A tryptophan stands out among the leucines and methionines of this site on a MerR family transcriptional regulator from a Chloroflexota bacterium. Facing it is a 63-residue minibinder. All structures and binding outcomes here are computed predictions, and none has been measured.

Target: MTNLPQDEPLFQISVVSKIIGIHQQTIRSYERMGFVRPARSNGNTRLFSSRDIDQIGQIVSWISDLGLNLAGVEVMLRMQTQINDLETKTRSLEEENARLRQQIDPPNSHRMDNDDDQEFGANFLKRFQ

Starting binder: MTDDEEIELALEMDRTGDPEVQKEAARRFARLFQDAAARGDSDLYRRAVSGFVEVFLDWRRDR

In silico complex, binder last:
Amino acid sequence: MTNLPQDEPLFQISVVSKIIGIHQQTIRSYERMGFVRPARSNGNTRLFSSRDIDQIGQIVSWISDLGLNLAGVEVMLRMQTQINDLETKTRSLEEENARLRQQIDPPNSHRMDNDDDQEFGANFLKRFQ
Amino acid sequence: MTDDEEIELALEMDRTGDPEVQKEAARRFARLFQDAAARGDSDLYRRAVSGFVEVFLDWRRDR
Repeated sequence: MTNLPQDEPLFQISVVSKIIGIHQQTIRSYERMGFVRPARSNGNTRLFSSRDIDQIGQIVSWISDLGLNLAGVEVMLRMQTQINDLETKTRSLEEENARLRQQIDPPNSHRMDNDDDQEFGANFLKRFQ
Repeated sequence: MTDDEEIELALEMDRTGDPEVQKEAARRFARLFQDAAARGDSDLYRRAVSGFVEVFLDWRRDR
């Protein structure tokens, strides 16, 4: 009863093509453009991880749903990384805030700091300037 | 329609709060920043990417 690590390279390109429903040449072009970087086996065969498959699926969804060209996909990949980093930071800060509140007497429950979401968005947008 | 008018329309579409209208607003901003990149218009590019990010974050909360 073992979970496969998300980064373990397990799947050949033909399997990825079947799972996602796109041509192998499309997957090769994504690799060539740096959107995905599968591992290579001893025989120089591409091996994709579960994380690679998820990323290819996400790129396909962005193109079909939002009409992105390849330059737009590059923007989305960069934005996704920044969103993930900021969400991790926000969660970490929320956990620290909750921990600090538990260390003092129960305060008035109406005190809220609702500026964090607005500051988060403003800082994120500045990174694209 | 001017680029400023296109931006304002997409922002109005986002303000409706309807996920399908917000999705179309995101498509419009994507078209704008991709066109701006193709012709080297860095001011429009920055403005269109900013609008796109705002709309995309609004829209993805409903997925």

The starting binder has no reliably predicted pose. Each step changes the working design, the best so far. Residues named below belong to the binder up to position 60 and to the target from 62 onward.

## Step 1: Position 56

Problem: Is F56Y a good idea for binding?

Solution: A good idea: predicted affinity rises, and the change stays. A defined pose appears, with Tyr56 in the binder's third helix hydrogen bonding to target Trp62 and packing against Leu66 and Met76. The added hydroxyl plausibly fixes the ring's position among these nonpolar neighbors.

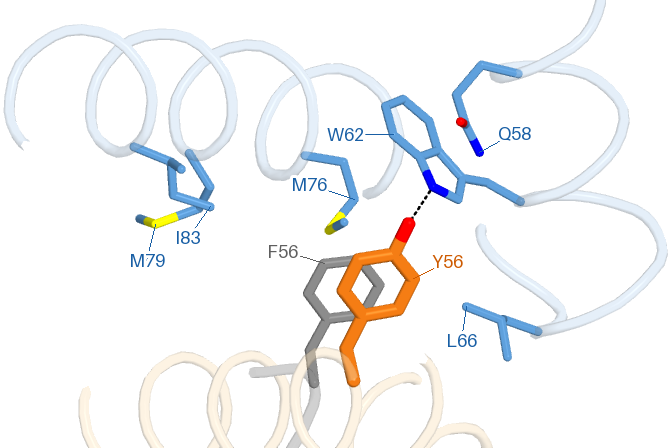
F56Y near Trp62, Leu66 and Met76, with the old side chain gray, the new one orange and target residues blue. Here and below, any dashes link polar atoms that lie close in one sampled model; the text follows the consensus of the predictions, so the two can differ.

## Step 2: Positions 23 and 33

Problem: Evaluate the effect of K23M+F33M on affinity.

Solution: Predicted affinity decreases sharply, and the pose becomes uncertain. In the working design's second helix, Lys23 rests against target Asp65, and Phe33 against Gly72 and Val75. Losing either the charge or the ring could be responsible.

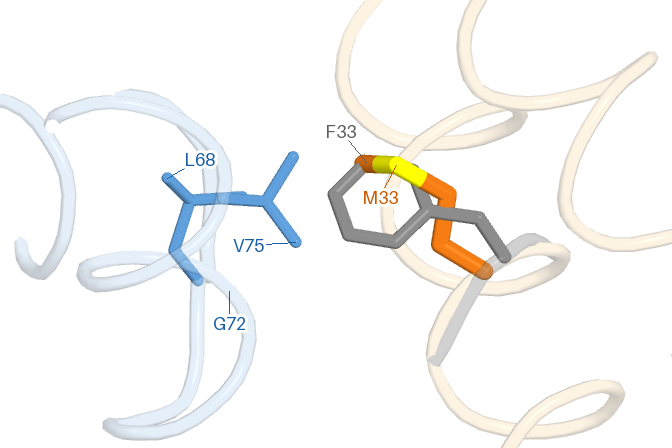
F33M overlaid on the earlier pose, near Leu68, Gly72 and Val75.

## Step 3: Position 27

Problem: Does R27I make a stronger binder or a weaker one?

Solution: A much weaker one, as modelled, with no dependable pose. Arg27, in the second helix, hydrogen bonds to the target backbone at Asp65 and lies against Leu66. Isoleucine's short, nonpolar side chain cannot supply that bond, which may explain the loss.

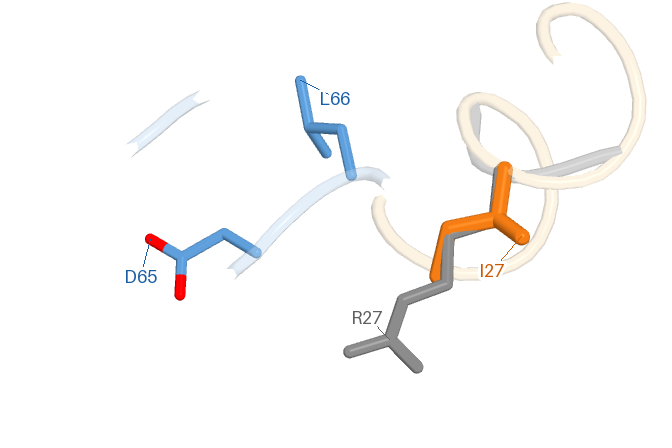
R27I overlaid on the earlier pose, beside Asp65 and Leu66.

## Step 4: Positions 34 and 52

Problem: How would binding shift with Q34N+F52M?

Solution: It is predicted to weaken greatly, leaving no settled pose. Gln34, in the second helix, touches target loop residues Leu68 and Asn69 and hydrogen bonds to the latter's backbone. Phe52, in the third, meets Leu66, Leu68 and Met76. Asparagine may fall short, or methionine may fill the space poorly.

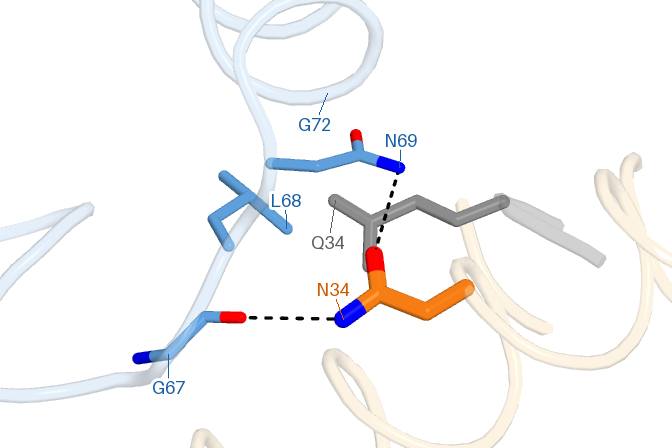
Q34N beside Gly67, Leu68 and Asn69.

## Step 5: Position 45

Problem: In your view, is Y45K a gain or a loss?

Solution: A large predicted loss, and the pose is no longer clear. Tyr45, in the third helix, only grazes target Val75 and Arg78. Lysine might repel that arginine, but such light contacts hardly explain the size of the effect.

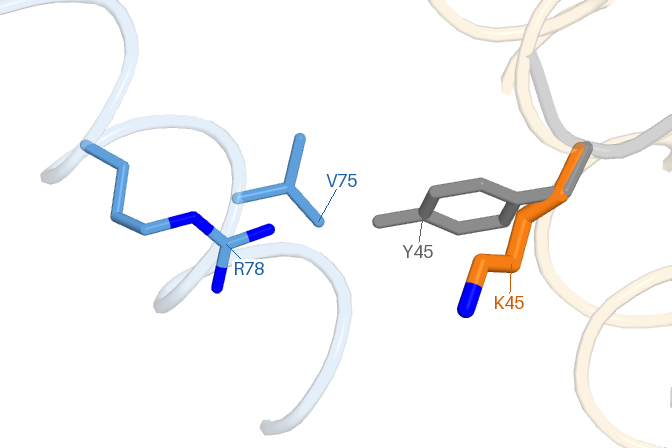
Y45K overlaid on the earlier pose, near Val75 and Arg78.

## Step 6: Positions 23 and 57

Problem: Good idea or bad idea: K23P+L57D?

Solution: A bad idea; predicted binding drops steeply, with no reliable pose. Proline replaces the lysine touching target Asp65 and could disrupt the second helix. Aspartate puts a charge where Leu57, in the third, brushes nonpolar Ile83. Either could hurt.

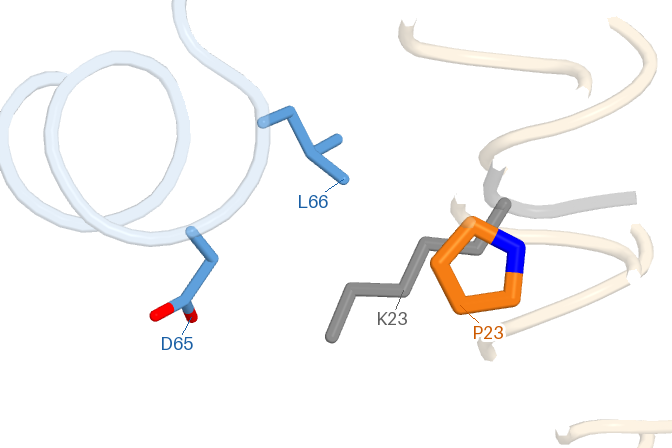
K23P beside Asp65 and Leu66.

## Step 7: Positions 53 and 56

Problem: What does V53R+Y56F do to affinity?

Solution: Computed affinity falls a long way, and the pose is unresolved. Arginine brings charge to where Val53 packs against target Met79, while phenylalanine gives up the hydrogen bond to Trp62. This echoes step 1, though the two effects cannot be separated.

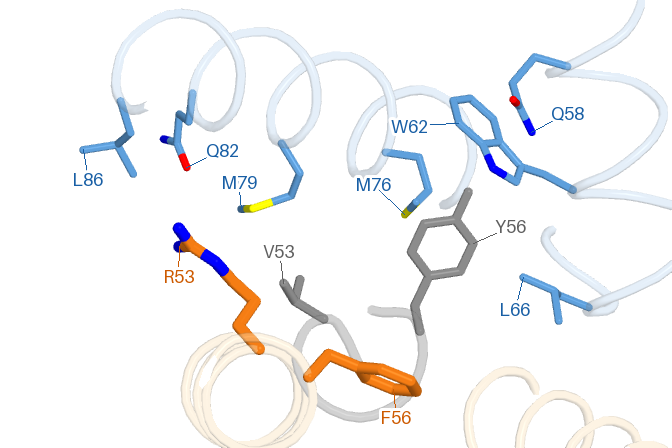
V53R+Y56F overlaid on the earlier pose, near Trp62, Leu66, Met76 and Met79.

## Step 8: Position 34

Problem: Which describes the Q34W variant, stronger or weaker?

Solution: Far weaker in the prediction, without a trustworthy pose. Tryptophan replaces the glutamine that bonds to the backbone of target Asn69. Together with step 4, this suggests the loop suits a slender amide with glutamine's reach.

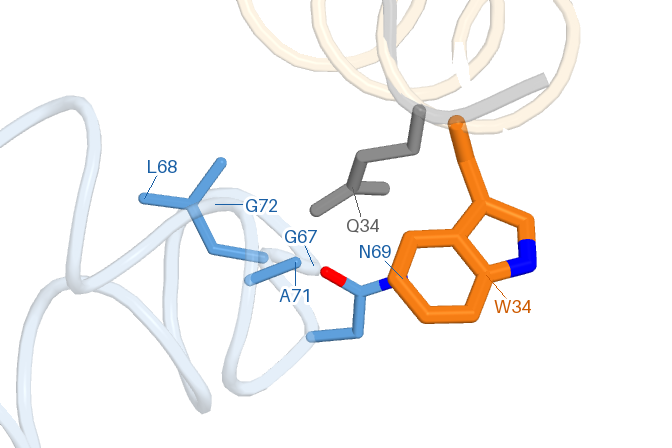
Q34W overlaid on the earlier pose, near Gly67, Leu68 and Asn69.

## Step 9: Position 53

Problem: How would binding respond to V53L?

Solution: It is expected to strengthen, so Leu53 joins the working design. Valine touches only target Met79, whereas leucine also reaches Ile83, probably covering that nonpolar patch better. Elsewhere, Arg60 gains a salt bridge to Glu87, and Phe33 leaves Val75.

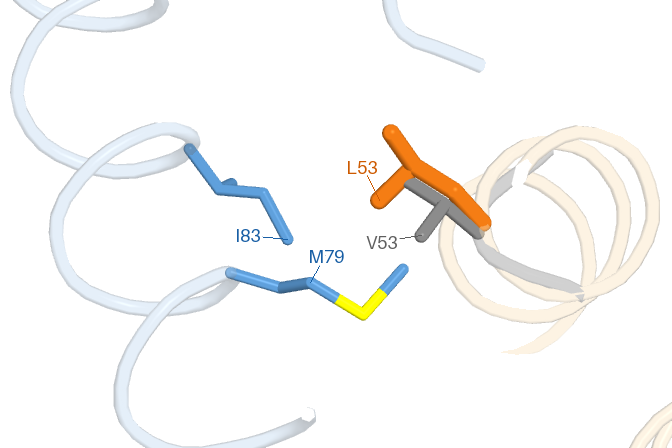
V53L near Met79 and Ile83, with the old binder overlaid on the new pose.

## Step 10: Positions 57 and 58

Problem: Would you call L57A+D58N a gain or a loss?

Solution: A predicted loss. Alanine gives up Leu57's packing against target Ile83, and the Arg60 salt bridge to Glu87 disappears. Neither residue at binder position 58 holds a lasting contact. Lost packing is a plausible cause, but is not tested alone.

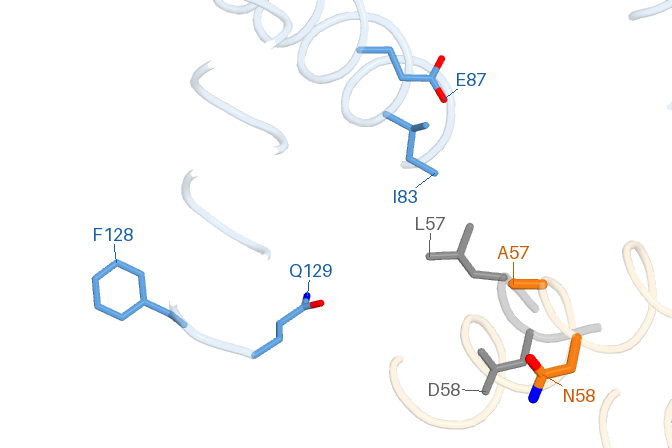
L57A+D58N near Ile83 and Glu87.

## Step 11: Position 58

Problem: Is D58Y a good move or a bad one?

Solution: A bad one; modelled binding drops heavily and the pose becomes doubtful. Binder Asp58, in the third helix, has no stable partner on the target, so the contacts leave this unexplained.

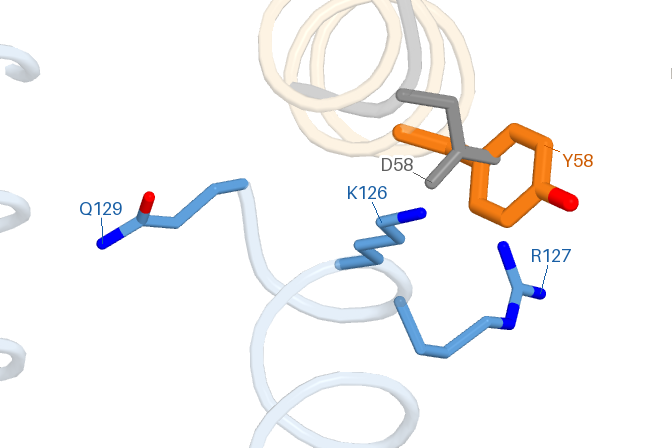
D58Y near Lys126, Arg127 and Gln129.

## Step 12: Positions 26, 50 and 60

Problem: Assess the effect of A26L+S50R+R60Q on affinity.

Solution: Predicted affinity increases, and all three changes are kept. In the second helix, Leu26 packs against target Leu66, which alanine only skims. In the third, Arg50 reaches Leu125 and Gln129, where serine has no steady partner, while Gln60 forfeits the salt bridge to Glu87.

The pose shifts too. Leu53 gains Phe128, Glu54 gains Leu125 and Tyr56 gains Met79, while Lys23 leaves Asp65, and Phe52 and Trp59 leave Leu66. New packing may outweigh the losses, but no single change can take the credit.

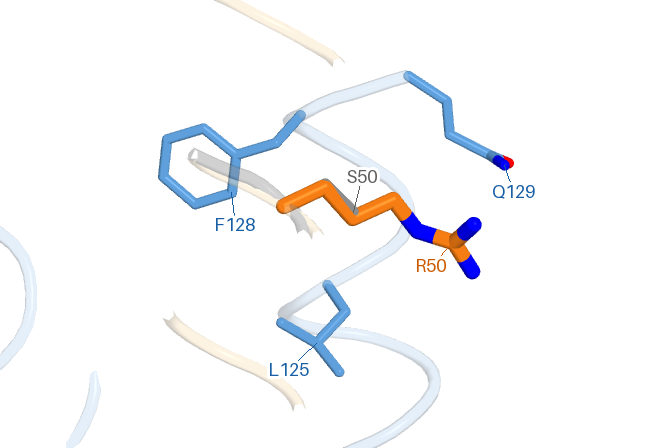
S50R near Leu125, Phe128 and Gln129, with the old binder overlaid on the new pose.

## Step 13: Positions 49 and 54

Problem: Is the V49L+E54I variant a stronger or a weaker binder?

Solution: A stronger one by prediction, and both third-helix changes carry forward. Val49 touches target Phe128, whereas Leu49 packs against Val75. Ile54 loses glutamate's contact with Leu125. Lys23 now meets Leu66, while Phe33 leaves Gly72 and Arg50 leaves Gln129. Leucine may fit the nonpolar surface better, though these exchanges do not clearly explain the gain.

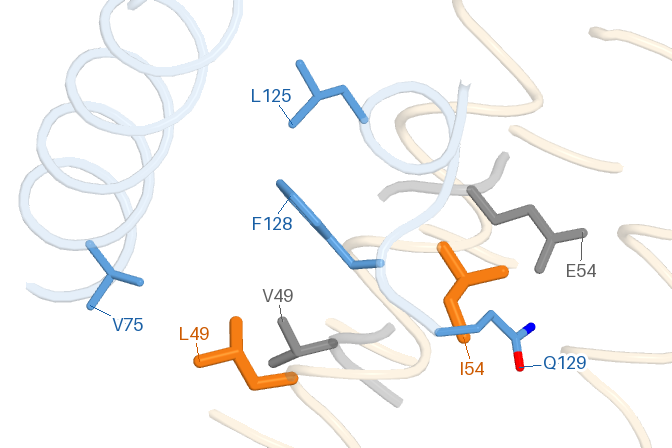
V49L+E54I near Val75, Leu125 and Phe128.

## Step 14: Positions 23 and 58

Problem: Which way would K23I+D58A move binding?

Solution: It is predicted to weaken. Lys23 packs against target Leu66, but isoleucine only brushes Leu66 and Asp65, perhaps for lack of reach. Binder position 58 makes no lasting contact before or after, yet its change could also contribute.

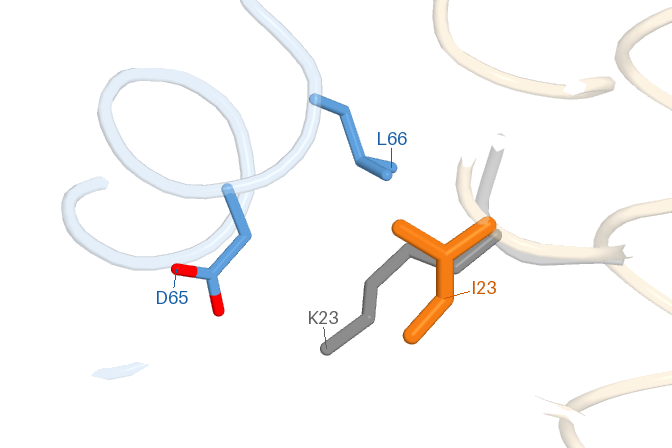
K23I beside Asp65 and Leu66.

## Step 15: Position 56

Problem: Gain or loss: how do you rate Y56T?

Solution: A large loss, as computed. Tyr56 hydrogen bonds to target Trp62 and packs against Trp62, Leu66 and Met76. Threonine merely grazes Arg127 in a shifted pose, and Lys23 loses Leu66. A hydroxyl apparently needs the long aromatic ring to position it here.

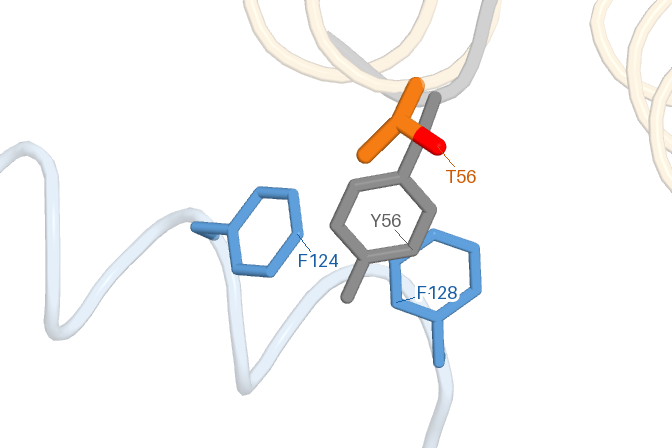
Y56T near Phe124 and Phe128, with the old binder overlaid on the new pose.

## Step 16: Positions 53, 56 and 57

Problem: Is L53W+Y56M+L57F a good idea?

Solution: A bad idea; predicted binding drops. Trp53 keeps target Met76 and Met79 but trades Phe128 for Ile83, which Phe57 presses more closely than leucine does. Met56 loses the Trp62 bond and only skims Leu66 and Met76. Lys23 also leaves Leu66, and Phe52 leaves Leu68. Added bulk seemingly cannot offset losing tyrosine, although the effects are entangled.

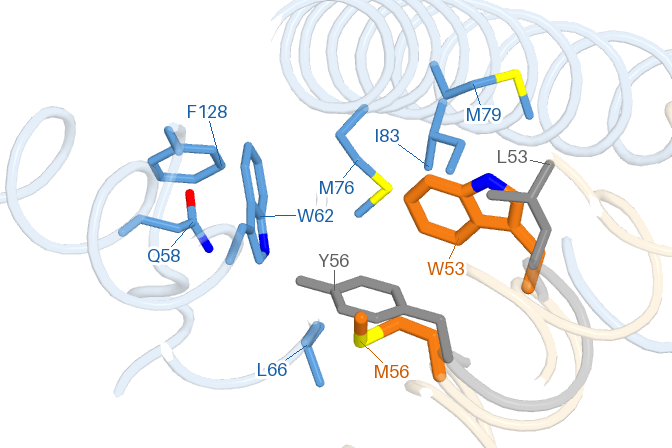
L53W+Y56M near Trp62, Leu66, Met76, Met79 and Ile83.

## Step 17: Positions 23 and 45

Problem: Evaluate how K23V+Y45F affects affinity.

Solution: Modelled affinity decreases greatly. Valine replaces lysine's packing on target Leu66 with glancing contacts to Asp65 and Leu66. Phe45 loses tyrosine's faint touch on Val75. These small losses do not fully account for the drop.

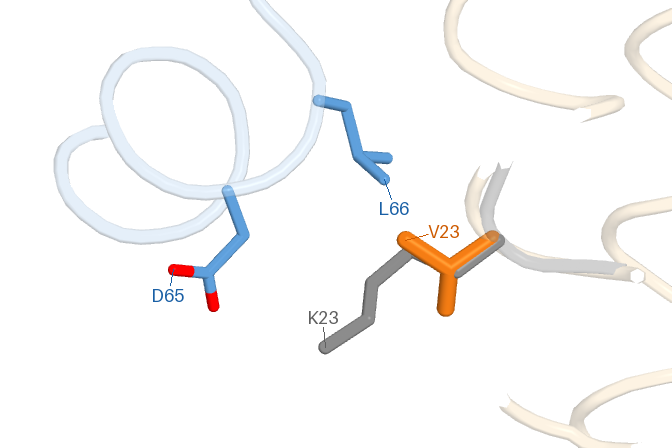
K23V near Asp65 and Leu66, with the old binder overlaid on the new pose.

## What the target wants

The best design comes from step 13 and carries A26L+V49L+S50R+V53L+E54I+F56Y+R60Q. It is predicted to bind far better than the start, with a confidently modelled interface.

Final binder: MTDDEEIELALEMDRTGDPEVQKEALRRFARLFQDAAARGDSDLYRRALRGFLIVYLDWQRDR

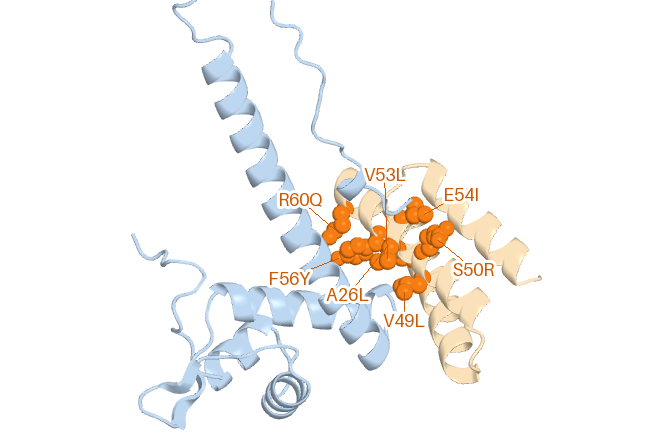
The final complex, with the target pale blue, the binder pale orange and side chains that differ from the start as orange spheres.

The predictions favor tyrosine at binder position 56, hydrogen bonding to target Trp62 and packing against Leu66 and Met76. Nonpolar side chains surround it: Leu26 and Trp59 on target Leu66, Phe33 and Phe52 on Leu68, Leu49 on Val75, and Leu53 on Met76, Met79 and Phe128.

They also favor long polar side chains that reach the target's backbone, with Arg27 bonding to Asp65 and Gln34 to Gly67 and Asn69. Lys23, against Leu66, seems worth keeping, although it is never changed alone.

On this evidence, avoid replacing Tyr56, putting a short nonpolar residue at 27 or placing a bulky ring at 34. Take care with binder Tyr45 and Asp58 as well: they make little contact, yet single changes there bring large predicted losses.